User: What surface does this nanobody cover on its target, a polymerase beta domain protein from an unclassified Parcubacteria group organism?

Target: MEGNMTIAQQLSLDRKMHEAIVIFKRLLRGALHGNLVEIKLFGSRAKGAARADSDFDFLILVKRVTPAVKDQVIDISTRILLDYSLDFTTIIHSEKEYREARKLPTVFSQLVERHSIII

Starting nanobody: QVQLVESGGGLVQAGGSLRLSCAASGFTSGYVAMAWYRQAPGKEREWVAAIWTKGGSTRYADSVKGRFTISRDNAKNTVYLQMNSLKPEDTAVYYCNVVIRPSPSRLGRYWGQGTQVTVSA

Structure prediction before any mutation:
Amino acid sequence: MEGNMTIAQQLSLDRKMHEAIVIFKRLLRGALHGNLVEIKLFGSRAKGAARADSDFDFLILVKRVTPAVKDQVIDISTRILLDYSLDFTTIIHSEKEYREARKLPTVFSQLVERHSIII
Amino acid sequence: QVQLVESGGGLVQAGGSLRLSCAASGFTSGYVAMAWYRQAPGKEREWVAAIWTKGGSTRYADSVKGRFTISRDNAKNTVYLQMNSLKPEDTAVYYCNVVIRPSPSRLGRYWGQGTQVTVSA
């Protein structure tokens, strides 16, 4: 057994929160298919500074941002809220937009790069 | 300020039907979904059914599929739960819930006061 912590241990997640993230990822992969590039958790949860009632902040990277993608992400976040009572806050960027933003050291790009976790 | 008022609860024999209504008052824009929850004595509140505002898709808990139907009347800002083939285990207080999107990245919700449904053997 390697000594690495699980995602649940790394993020101090209870079983409900971990299950919700697993379902969220699966639903996004199913809805977005090949358009989905990556999902990153950032913010207080990723930094280990979260309170029990803290939101989960997700950056969702896609190849193309469309109104349909935005609607699908909202619908999935709503399903998580209904099923788990967890507030999954989402930000959607294209992969291209994200790479361009990283070339300038903004507060957002530094926060995500230093304190995000790929899920 | 949004207020949700449930009605239509009552006492019914097993096998019977009830139709619950949830009327929204106070003006709210940006509804994402409307849902029903229920809470039986000594149990945690559980999700029952939901209808998404955009597209009108619906979703049901496994325990009620085929028996319950959620629907919405946009003109009256009202959601309904038609409950057929009721069983004693459906006995609970039923709560209406509205999911809103107050900003591009956040969801929020409002709850009603609940309406009692009692199904006798």

Expert: Mainly a helix, with the loop and strand that follow. The target's I74, T78, L81 and L82 offer nonpolar surface, bordered by acidic D71, D75 and D83. Numbering is sequential along each chain. All structures and binding effects here are computed, not measured.

User: What is the net effect of the nanobody swap S105L on binding?

Expert: A predicted loss. In CDR3, serine grazes the target's T89 and T90. Leucine also brushes I91, but these faint contacts don't explain the decline.

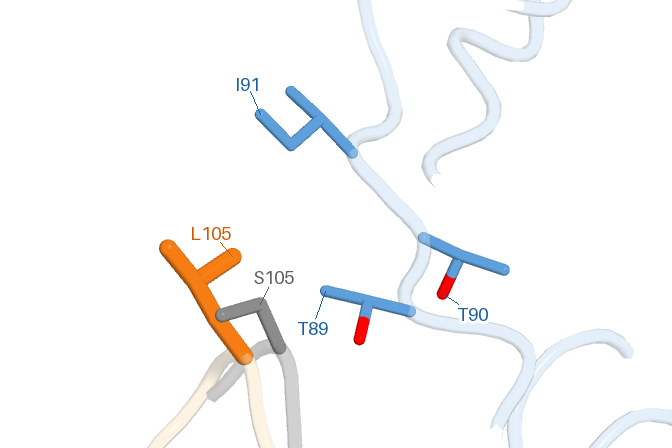
S105L beside target T89, T90 and I91, with the old side chain gray, the new one orange and target residues blue. In every panel, a dashed line is a polar contact in that particular model; only those that persist from model to model count as bonds in the text.

User: With R106N, does the binder hold on any differently?

Expert: Yes, its predicted hold is far weaker. R106 forms a salt bridge with the target's D55, and the mutant has no reliable placement. Asparagine is shorter and neutral, so lost reach or charge may be responsible.

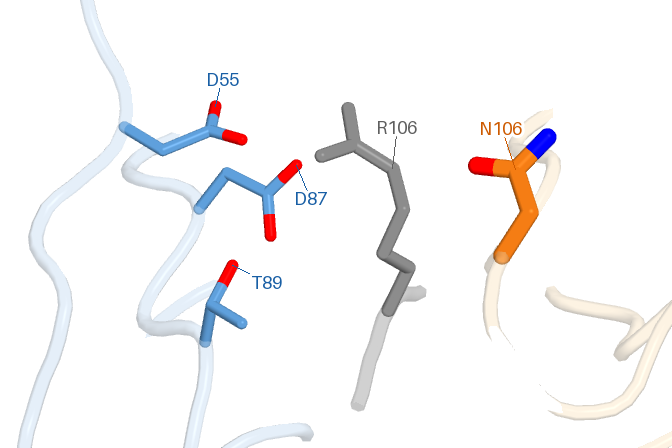
R106N overlaid on the parent pose, near target D55, D87 and T89.

User: Would V99G+R109W tighten or loosen the grip?

Expert: Loosen it greatly, in the prediction. V99 rests against the target's T78, L81 and L82, while R109 lies on L81 and hydrogen-bonds to S85. Glycine removes nonpolar bulk and tryptophan removes charge. Either could explain why no clear pose emerges.

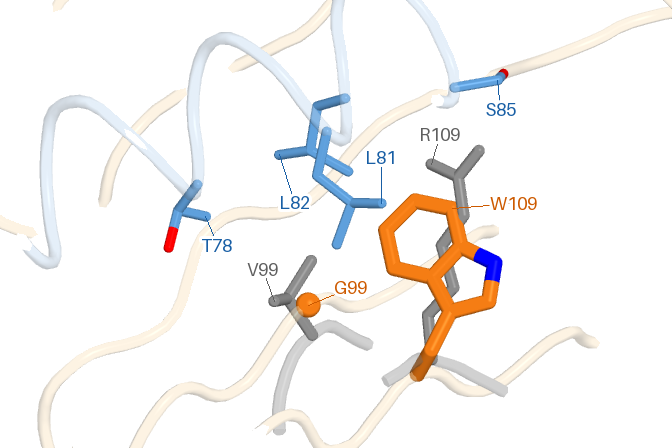
V99G+R109W with target T78, L81, L82 and S85.

User: Would S105Y+G108K hold the target more firmly?

Expert: No, it is expected to hold about as firmly. Tyrosine settles against the target's I91, position 108 makes no lasting contact either way, and the binder's R109 gains a hydrogen bond to L81's backbone. Extra contacts need not bring improvement.

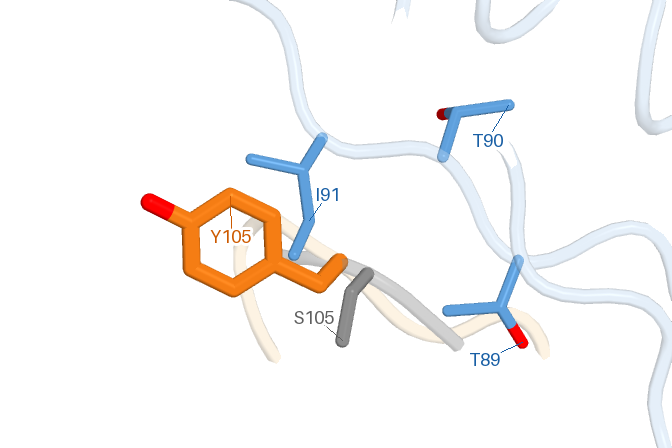
S105Y with target T89, T90 and I91.

User: Does V32Y+S105Y leave affinity intact?

Expert: No, predicted affinity drops sharply, and the pose becomes uncertain. V32 in CDR1 fits against the target's I74 and T78, where tyrosine may be too bulky. Since S105Y was just tolerated, V32Y is the likelier cause, though it isn't tested alone.

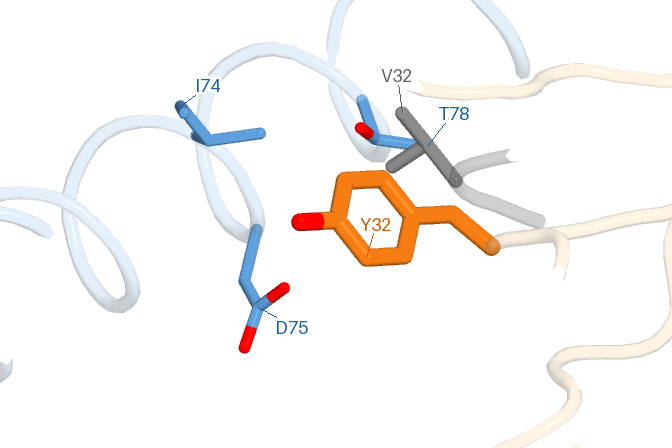
V32Y with target I74, D75 and T78.

User: Would W52D disrupt binding?

Expert: Yes, modelled binding is badly disrupted, with no dependable pose. W52 in CDR2 spreads across the target's D75, T78, R79 and L82. Aspartate probably fails because it gives up that broad cover and puts negative charge near D75.

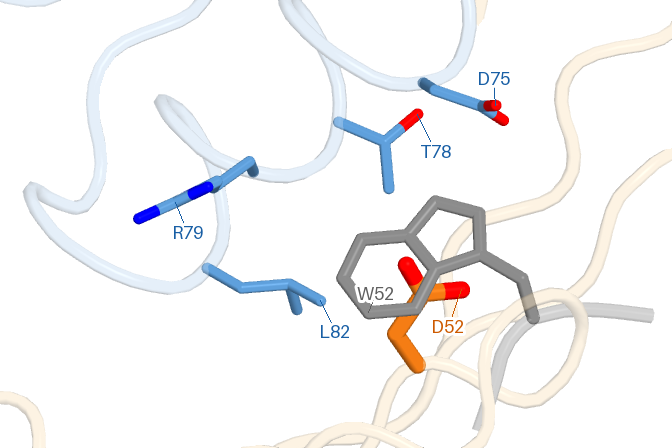
W52D with target D75, T78, R79 and L82.

User: What is the net effect of L107P+R109D?

Expert: A large predicted loss. L107 nestles against the target's S77, T78 and L81, and R109 touches L81 and S85. The mutant finds no convincing position. Proline may distort CDR3, and aspartate reverses a charge facing an acidic surface, but their effects can't be separated.

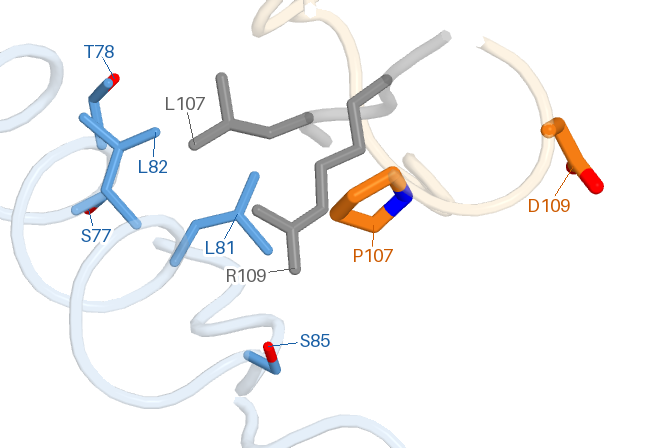
L107P+R109D overlaid on the parent pose, with target S77, T78, L81, L82 and S85.

User: Does S105A+R109K change the hold?

Expert: Yes, the computed hold is much weaker, and the placement is unresolved. Lysine keeps the charge, so arginine's shape and hydrogen bonding may matter around the target's L81 and S85. S105 only skims the target, but its swap could contribute.

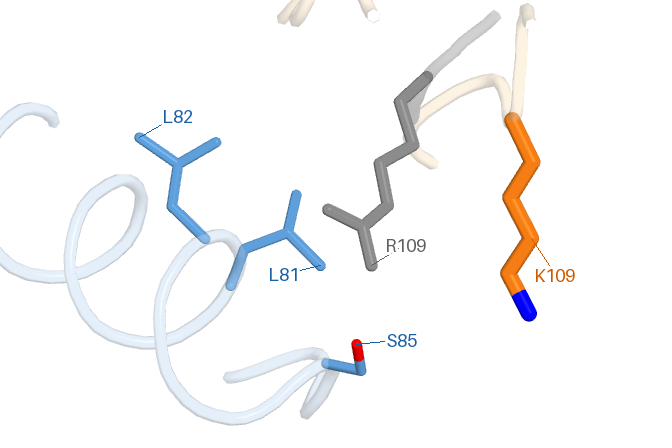
R109K overlaid on the parent pose, with target L81, L82 and S85.

User: Would A33P+W52L tighten or loosen the grip?

Expert: It is predicted to loosen it severely, leaving no trustworthy pose. Leucine is nonpolar but probably too small to replace tryptophan across the target's helix. Proline might also strain CDR1, where A33 just reaches the target's T78.

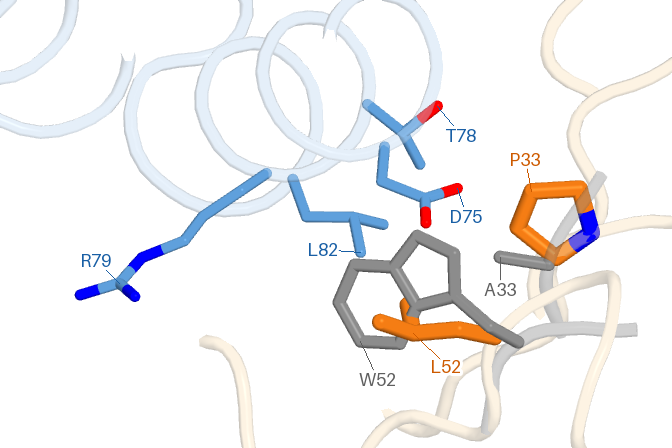
A33P+W52L overlaid on the parent pose, with target D75, T78, R79 and L82.

User: Would I100F+S105Y give a firmer hold?

Expert: No, the predicted hold is much the same. Tyrosine again leans on the target's I91, and neither residue at 100 engages the target steadily. The binder's V99 also loses contact with L82.

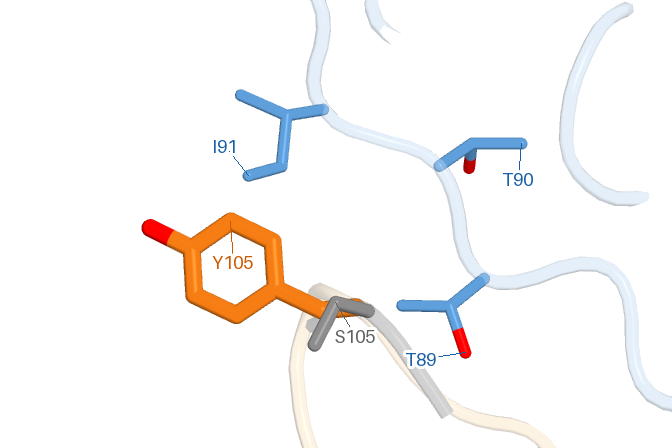
S105Y with target T89, T90 and I91.

User: Does affinity stay intact with R101Y+R109Y?

Expert: No, computed affinity falls steeply. R101 lies against the target's I74, and R109 against L81 and S85. With tyrosines, the pose is in doubt. Removing positive charges beside an acidic surface is a plausible cause, though neither swap is isolated.

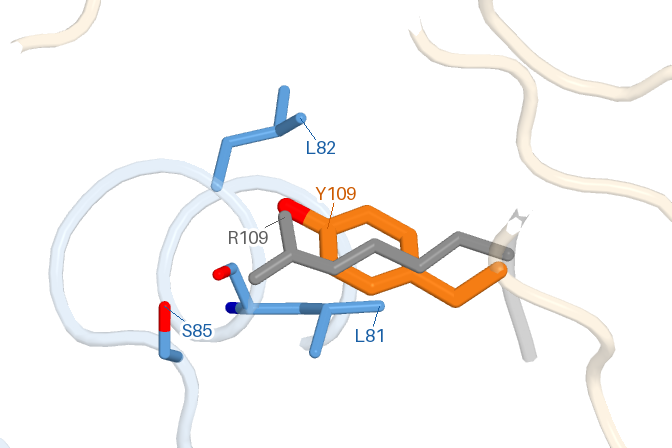
R109Y overlaid on the parent pose, with target L81, L82 and S85.

User: Would P102A disrupt binding?

Expert: No, it enhances predicted binding, and this mutant becomes the parent sequence. Neither proline nor alanine here keeps contact with the target, but the binder's L107 now reaches I74 too. Removing proline's constraint may let CDR3 settle more comfortably.

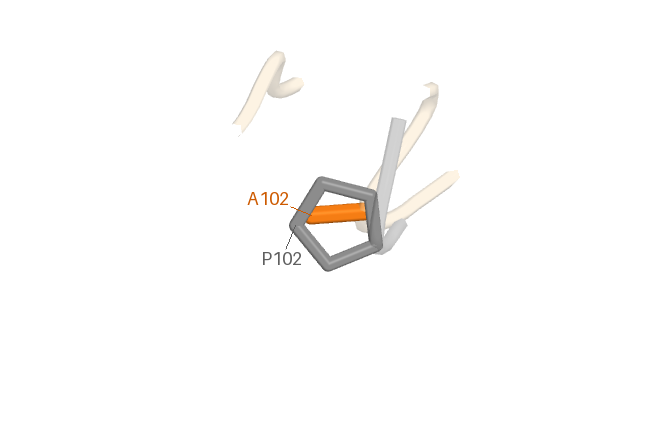
P102A, with no target residue close enough to draw.

User: What does L107N do to binding overall?

Expert: It brings a heavy predicted loss. Leucine covers the target's I74, S77, T78 and L81. Asparagine instead hydrogen-bonds to S77 and T78, and the binder's R106 gains a salt bridge with D87. These polar contacts apparently cannot replace a snug hydrophobic fit.

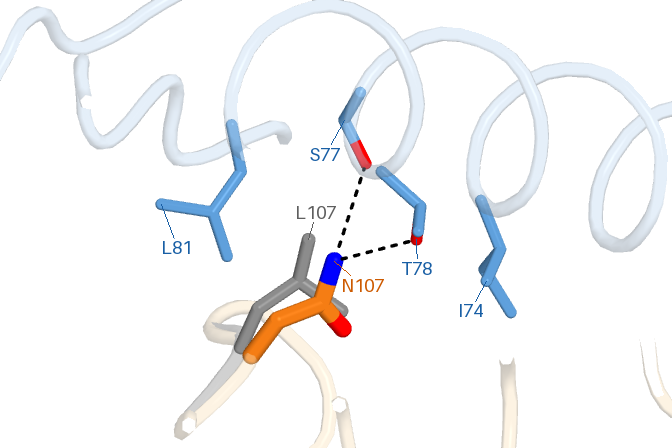
L107N with target I74, S77, T78 and L81.

User: Does the binder hold differently with K54R+I100V?

Expert: Yes, it holds better in the model, and both swaps join the parent sequence. In CDR2, K54 forms a salt bridge with the target's D71. Arginine still rests on D71 but pairs with D75, while the binder's W52 gains a hydrogen bond to D75's backbone. Position 100 still has no steady contact, although I100V could help indirectly.

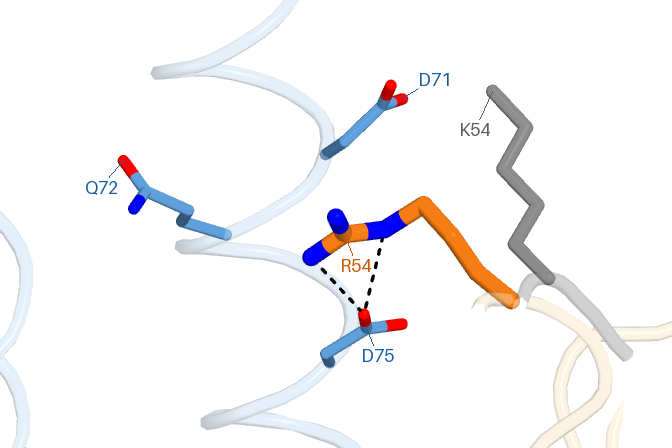
K54R with target D71, Q72 and D75.

User: Is the grip tighter or looser with A33V+S105Y?

Expert: Far looser, by prediction, with no settled pose. A33 lightly touches the target's T78 and L82, so valine may crowd that spot. S105 now makes a backbone-to-backbone hydrogen bond with the target's T90, so tyrosine may be less welcome than before.

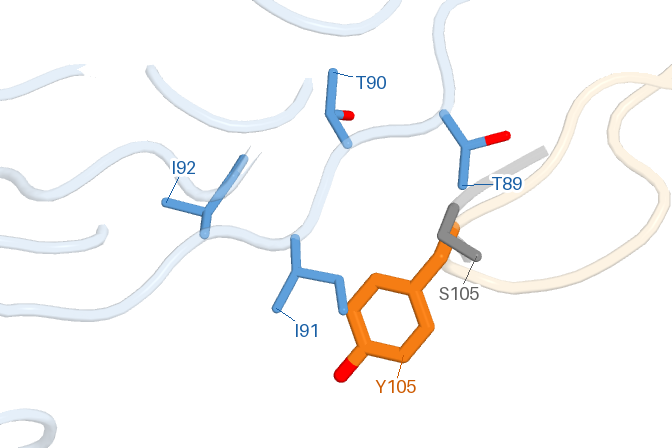
S105Y with target T89, T90, I91 and I92.

User: Would R59H+L107F hold on more firmly?

Expert: No, it is expected to hold far less firmly, and its placement is unclear. R59 in CDR2 lies against the target's R79, despite their like charges, and forms a salt bridge with D83. Histidine probably loses that bridge, while phenylalanine may not fit leucine's place on the helix.

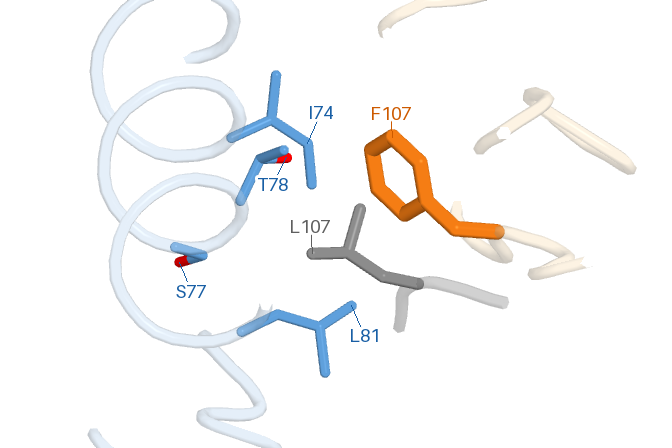
L107F overlaid on the parent pose, with target I74, S77, T78 and L81.

User: Does Y31I+N97L leave affinity intact?

Expert: Predicted affinity actually increases, so both swaps enter the parent sequence. Position 31 has no steady contact before or after. N97 grazes the target's L82, and leucine grazes L81 too, which may suit that nonpolar patch. Elsewhere, the binder's R101 and R109 gain salt bridges with D71 and D87 respectively, R106 meets T89, and V99 leaves L82. Neither swap can take sole credit.

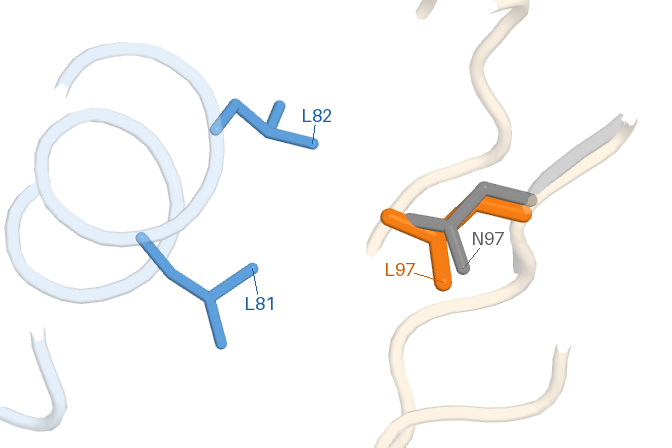
N97L with target L81 and L82.

User: Would S105F+R109F disrupt binding?

Expert: Yes, predicted binding suffers greatly. F105 rests on the target's I91, but the backbone hydrogen bond to T90 is gone. F109 keeps contact with L81 but cannot form a salt bridge with D87, and the binder's R106 leaves T89. Aromatic packing seems a poor trade for those interactions.

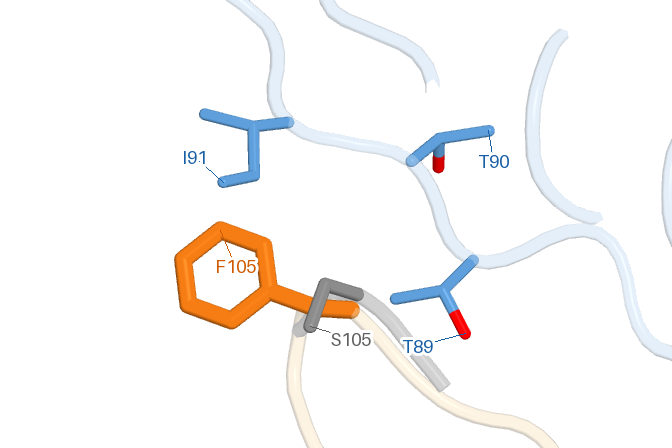
S105F with target T89, T90 and I91.

User: Which design comes out best?

Expert: The one carrying Y31I+K54R+N97L+I100V+P102A. It is predicted to bind far better than the start, with a confidently modelled interface.

Final nanobody: QVQLVESGGGLVQAGGSLRLSCAASGFTSGIVAMAWYRQAPGKEREWVAAIWTRGGSTRYADSVKGRFTISRDNAKNTVYLQMNSLKPEDTAVYYCLVVVRASPSRLGRYWGQGTQVTVSA

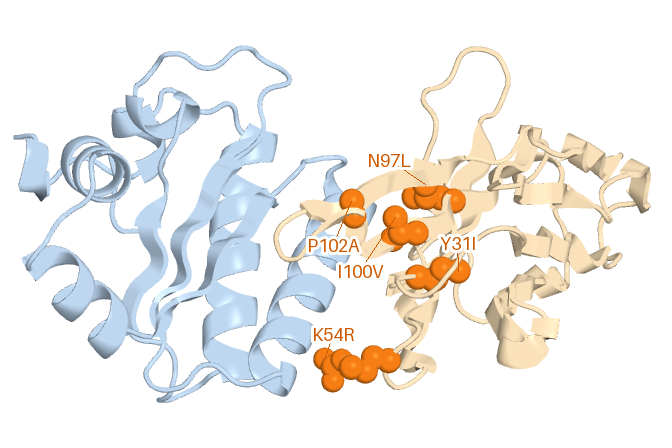
The final complex, with the target pale blue, the binder pale orange and side chains that differ from the start as orange spheres.

User: What does this target want from a binder?

Expert: The predictions favor a nonpolar center over the helix. That means broad, aromatic W52 across the target's T78 and L82, aliphatic L107 along I74 to L81, and compact V32 and V99 at T78. The framework's Y37 adds packing and a hydrogen bond at L82.

Around that center, they favor arginines facing acids: the binder's R54 with D75, R59 with D83, R101 with D71 and R109 with D87. At the target's strand, the binder's S105 bonds to T90's backbone and R106 rests on T89.

They argue against aspartate at 52, asparagine at 106 or 107, and leucine at 105. Replacing R109 or enlarging V32 or A33 also looks risky, although those swaps only appear in pairs. Positions with little direct contact are worth exploring, as alanine at 102 shows.